# Tuning a minibinder against a Hymenobacter DUF2314 protein

The target is a DUF2314 domain-containing protein from Hymenobacter, or possibly one domain of it. Its binding site combines a helical face, where nonpolar side chains lie among charged ones, with neighbouring strands and loops.

Target sequence: MIASFAQLLAFQATAQQNAPVNSAPLAPNAPADRPMSVVVADKADSEAASAAFEQHIAPAIKKARATLPQAKNRFLQGLPSGQAFYVTTRISDPNGPYEQVFVRVKQWQGTRVQGFIASQLDVVKTYQQNQLITFSTSDIFDWTISRPDGSEEGNFIGKLIDADSQ

The starting binder has 68 residues and two helices: QPREYPFTRGERELIKPLYEEALRLFWMWKAQAARNRREGATPESRAIEDLTLRQFGAVYQQLMAAKA

Predicted complex (target, then binder):
């Protein structure tokens, strides 16, 4: 069974490059040994692409952020047994690239969220999977409630990707 | 329960990694730009911002070609 983010954490090992020193499992949304372009595009084309992409993803991010207060309340009231609450945020090493991660939320106090990194990590080196981190609600751009039967609520970015991948 | 998808596993495996990489590079670029505004840019940090944007552009072009 492929779940969107959680089960994808394990799938990337089969495509890893020849086991270099940093052969840790990759983040589910960016495996290092897939044929990702390392070339660059023209600057003007890239600026136009960034504007188009931002417009394209904005509704999903807007929906996620608009619904986040209600999702937070459901977490604080206590989810039924077997359900788990995740948020999508990003982390980085100092002066390093960002990596998008899912965090399983444990505590939520005002605008401060604390939880465990659920994603396998690819590029950041000062973090590890299952590490407890604290971050601001302003750094959240999606949320997911998962159920034991594999269904989910939220995950608006995942739903956008799936719709675009039809 | 997983989301019900209208497409096959193979189709998801072709486009989804490109889309996820585009997202990663987009946020890297935005973060570098914000860092440069907050801390002041150097010629080196401006070059990183430009490179990251143009790397995003290349992946975006691949994503659009794959969706065609």

Every structure and effect here is computed; none comes from a binding measurement. Mutations are always in the binder, and each set is made on the working design, the best so far.

## P2→E + F56→V + Y60→F

P2 grazes target D149 and G150. F56 and Y60, on the second helix, both lie against target A49 and F53, with F56 also reaching S50.

The modelled interface deteriorates sharply. No reliable pose emerges, so the new contacts cannot be read. Shrinking F56 may uncover a nonpolar patch, but any of these mutations could be responsible.

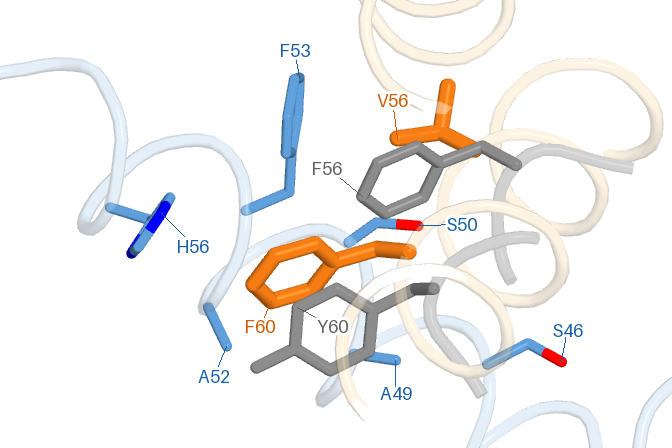
F56→V and Y60→F near target A49, S50 and F53, with old side chains gray, new ones orange and target residues blue. Throughout, dashed lines are the polar contacts of just the one model drawn; some don't hold up in repeat predictions, and the text doesn't count them.

## A22→V + R24→Q

On the first helix, A22 rests on target F53, while R24 only skims target A30 and V123.

The pair is predicted to be neutral. In a shifted pose, V22 keeps F53 and Q24 meets target M36, but binder Y19 leaves target H56. Gains and losses may cancel.

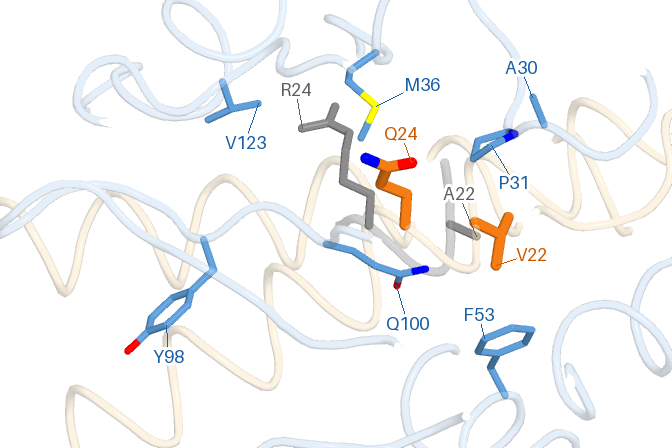
A22→V and R24→Q with target M36, F53 and V123.

## P17→L + F56→Y

P17 brushes target M36, and F56 covers target A49, S50 and F53.

This combination is predicted to impair binding. The pose moves and L17 finds target L9. Y56 keeps the old contacts and hydrogen-bonds to the A49 backbone. Burying a hydroxyl may cost more than that bond repays, though the contacts alone don't explain the decline.

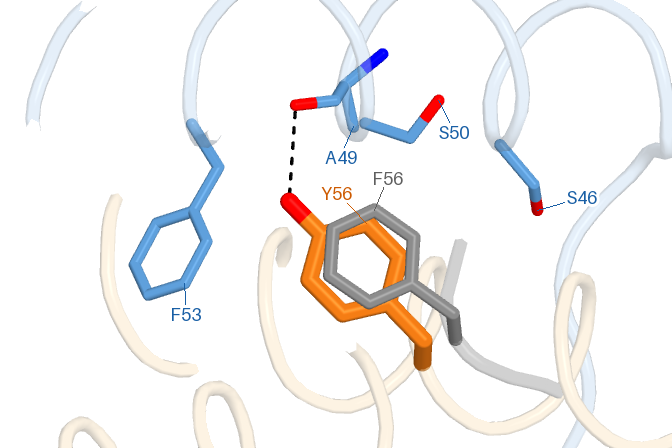
F56→Y beside target A49, S50 and F53.

## L23→Y + F26→W

Both residues are on the first helix. L23 touches target F53 and I157, and F26 lies across target S50, F53, E54 and I57.

Predicted affinity increases, and this becomes the working design. As the pose adjusts, Y23 adds target I57 and Q100, while W26 reaches target I61 and hydrogen-bonds to S50. Larger aromatics plausibly fill this face better, with tryptophan's ring NH suiting its polar edge.

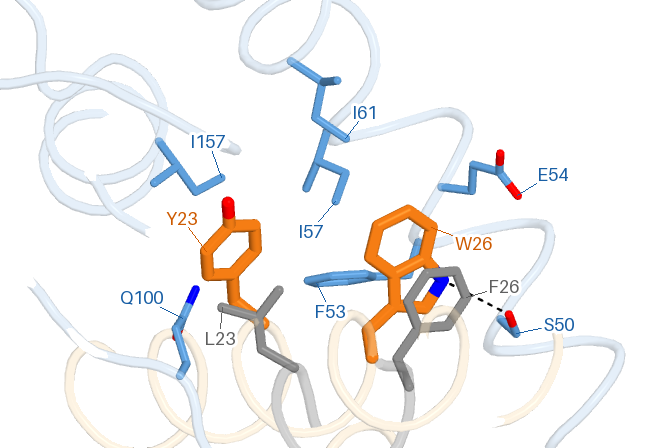
L23→Y and F26→W against target S50, F53, I57, I61 and Q100.

## A31→S + Q32→L

A31 sits against target R90 and Y98, in the strands. Q32 has only glancing contact with target G96, P97 and Y98.

The modelled interface improves, so both mutations carry forward. In a shifted pose, S31 hydrogen-bonds to R90 and L32 settles on Y98. Either could help: serine offers arginine a polar partner, and leucine suits an aromatic ring.

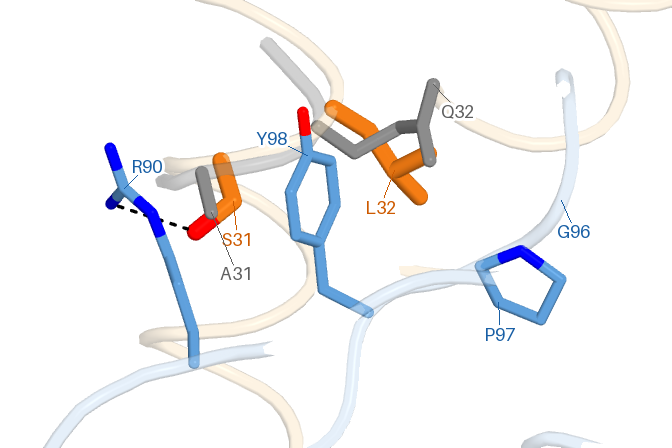
A31→S and Q32→L near target R90 and Y98.

## K30→R + S31→Q

K30 forms a salt bridge with target E54, and S31 bonds to target R90.

Predicted affinity holds steady. R30 hardly reaches E54, but Q31 preserves the R90 bond, and the shifted pose lets binder Y23 bond to target Q100, perhaps compensating.

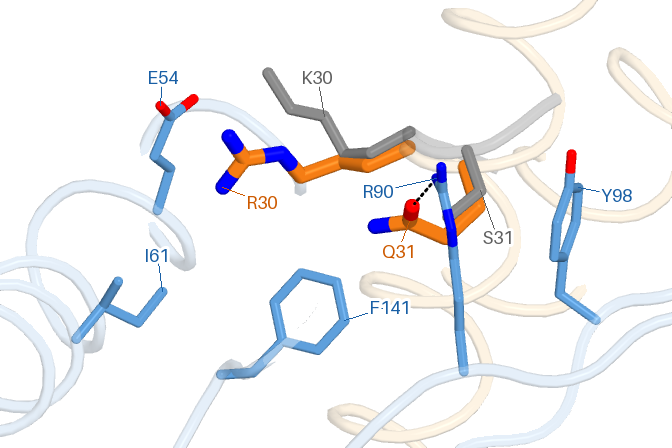
K30→R and S31→Q with target E54, R90 and Y98.

## P6→S + K16→H

P6, in the opening loop, has no lasting target contact. K16 pairs with target D162 and leans on S165.

This design is predicted to bind more weakly. The pose shifts and S6 stays unengaged. H16 touches target I161 and hydrogen-bonds to D162, but histidine is mostly uncharged, so losing the salt bridge is a plausible cost.

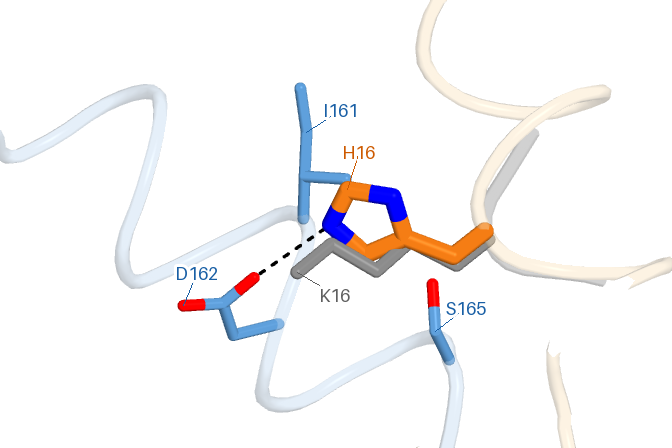
K16→H beside target I161, D162 and S165.

## E21→W + A58→F

E21 has no consistent partner, while A58 rests on target loop residues V39 and V40.

The modelled interface is about as good as before. In a shifted pose, W21 reaches target F5, L8 and A30, and F58 keeps the valines. Extra bulk at these edges apparently adds little.

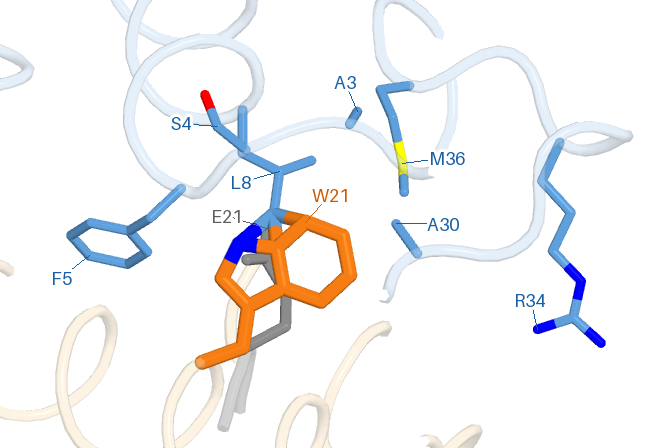
E21→W near target F5, L8 and A30.

## E20→R + S31→A

E20 lies on target I161, and S31 supplies its hydrogen bond to target R90.

Predicted affinity decreases steeply. Both positions keep their packing, but the R90 bond disappears, the pose moves and binder K16 leaves target S165. The lost bond or the charge reversal may contribute, though neither clearly explains so large a drop.

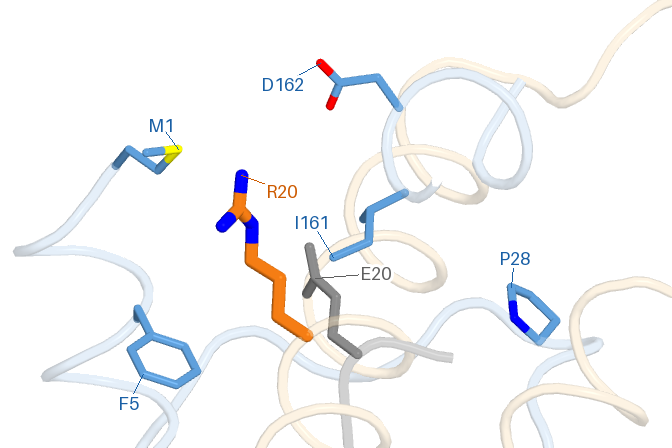
E20→R near target I161 and D162.

## R35→M + K67→F

R35 lies along target N95 and Y98 and bonds to the G96 backbone. K67 is at the fringe of target D164.

These mutations are predicted to be strongly deleterious. M35 retains only N95, F67 gains nothing, and binder L32 slips off Y98 as the pose changes. Methionine cannot donate arginine's hydrogen bond, which may have anchored this end of the helix.

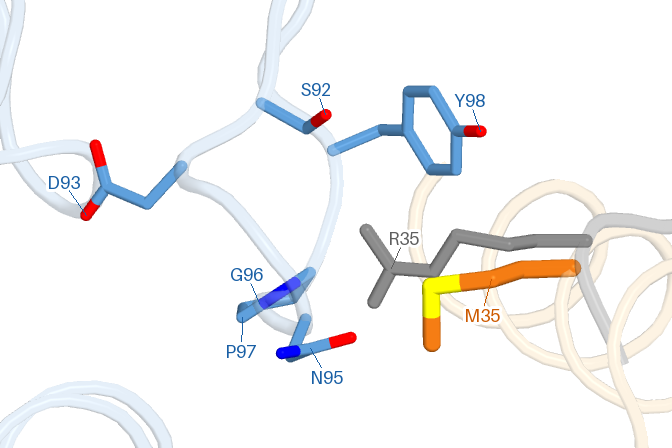
R35→M with target N95, G96 and Y98.

## P17→A + S31→G + I48→R

Neither P17 nor I48 holds a steady target contact. S31 packs against target R90 and Y98, bonding to the arginine.

The trio is predicted to improve binding and becomes the working design. A17 remains free, G31 makes only faint contact, and R48 lies on target G96 and P97. The backbone of binder W27 now bonds to R90, perhaps replacing serine's contribution. Removing a proline may also steady the first helix, but no mutation can be credited alone.

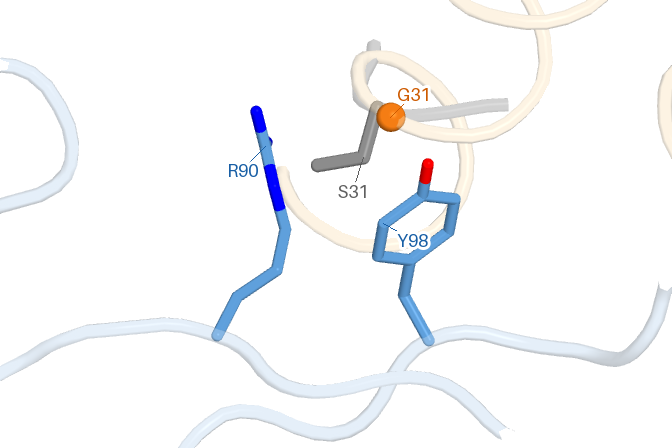
S31→G beside target R90 and Y98.

## R24→W + F56→V

R24 sits near the like-charged target R34. F56 still spans target A49, S50 and F53.

The modelled interface deteriorates. W24 finds target Q100 and V123, but V56 keeps only S50, and binder K30 loses its salt bridge to target E54. Every design replacing F56 has fared worse, suggesting that a plain phenyl ring fits best, although it never changes alone.

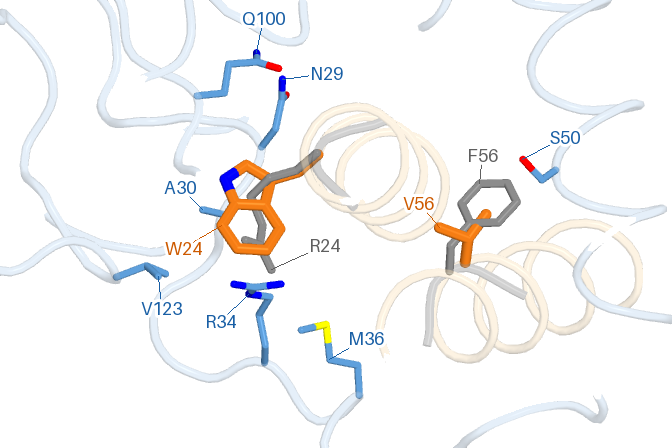
R24→W and F56→V with target R34, S50, Q100 and V123.

## F7→H + A58→G + K67→M

F7 rests on target S165 and Q166, and A58 on target V39 and V40. K67 skims target D164.

The net effect is predicted to be neutral. H7 bonds to the S165 and Q166 backbones and M67 meets D164, while G58 largely lets go of the valines. These peripheral changes may offset one another.

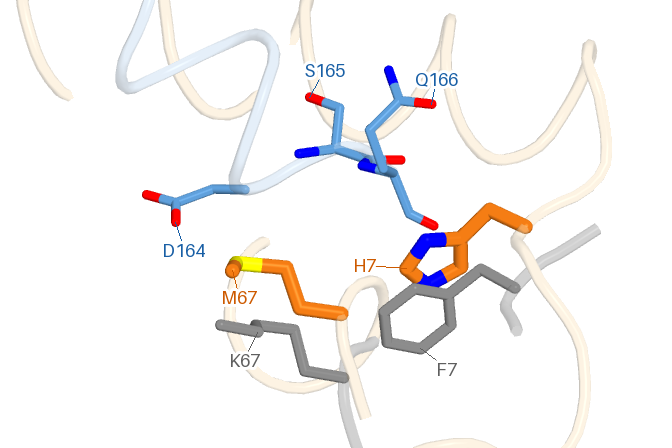
F7→H and K67→M near target D164, S165 and Q166.

## F7→R + Y23→L

F7 touches the target's last residues, while Y23 contacts target F53, I57, Q100 and I157.

Predicted affinity barely moves. R7 bonds to the target Q166 backbone, and L23 keeps only F53. Unless R7 masks a loss, tyrosine is dispensable here, hinting that W26 mattered more in the earlier aromatic pair.

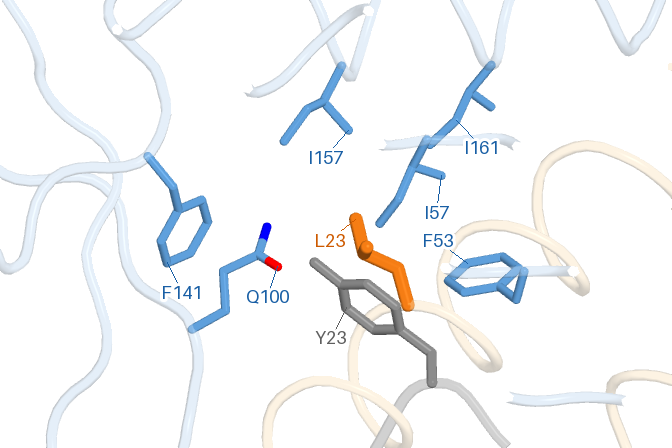
Y23→L with target F53, I57, Q100 and I157.

## Y19→W + G31→A

Y19 packs against target F53 and I161 and hydrogen-bonds to target H56 and D164. G31 just brushes target R90 and Y98.

The result is predicted to bind more weakly. W19 reaches target I57, I157 and L160 and keeps the D164 bond, but loses H56, while A31 touches Y98. Tyrosine's hydroxyl may be worth more than added bulk, though alanine could share the blame.

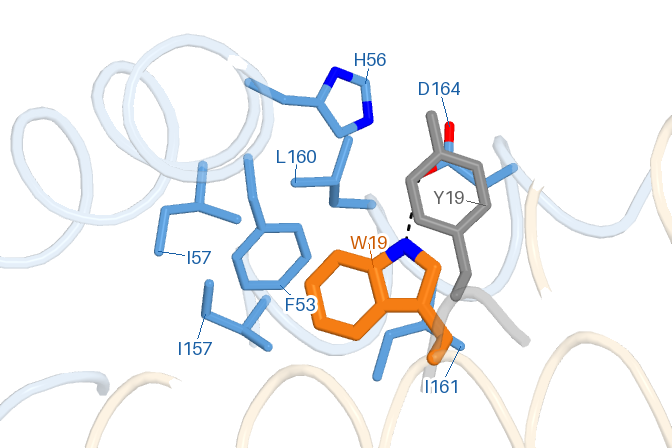
Y19→W among target F53, H56, I161 and D164.

## E21→D + R38→T + R48→L

E21 grazes target R34, R38 grazes target Y98, and R48 lies on target G96 and P97.

Predicted binding is essentially unchanged. D21 forms a salt bridge with R34, T38 makes no lasting contact, and L48 keeps P97. If the bridge is exposed, competition from water could explain the lack of gain.

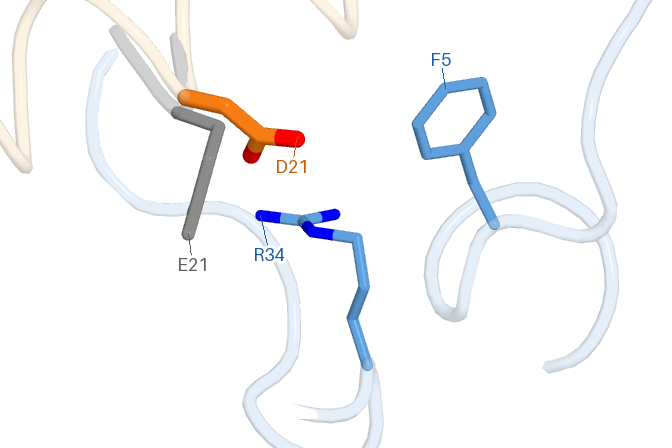
E21→D near target F5 and R34.

## What this target wants

The best design overall is the one produced by P17→A + S31→G + I48→R. It also carries Y23, W26 and L32, has a confidently modelled interface, and is predicted to bind far more tightly than the start.

Final sequence: QPREYPFTRGERELIKALYEEAYRLWWMWKGLAARNRREGATPESRAREDLTLRQFGAVYQQLMAAKA

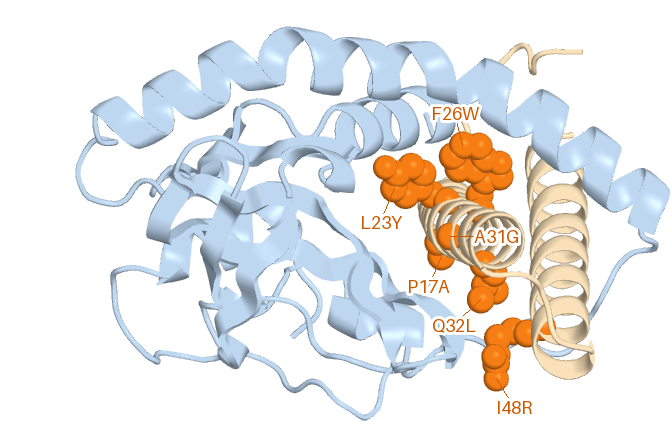
The final complex, with the target pale blue, the binder pale orange and side chains that differ from the start as orange spheres.

The predictions favor an aromatic core on the target's helical face. Binder Y19, W26, F56 and Y60 surround target F53, while binder W27 covers target I61 and F141. Tyrosine at 19 and tryptophan at 26 also supply hydrogen bonds, and position 23 appears to accept tyrosine or leucine.

Around that core, the models favor keeping binder K16 opposite target D162 and binder R35 against the loop at target G96. Leucine at 32 suits target Y98. Glycine, serine and glutamine at 31 all appear workable, each in a design where the binder hydrogen-bonds to target R90.

Approach with caution any replacement of binder F56, Y19, K16 or R35, a charge reversal at 20, or a return to alanine at 31. Each accompanies weaker predicted binding, though always alongside other mutations. Extra contacts at the rim bring no predicted gain in several designs, so preserving the core and its polar anchors comes first.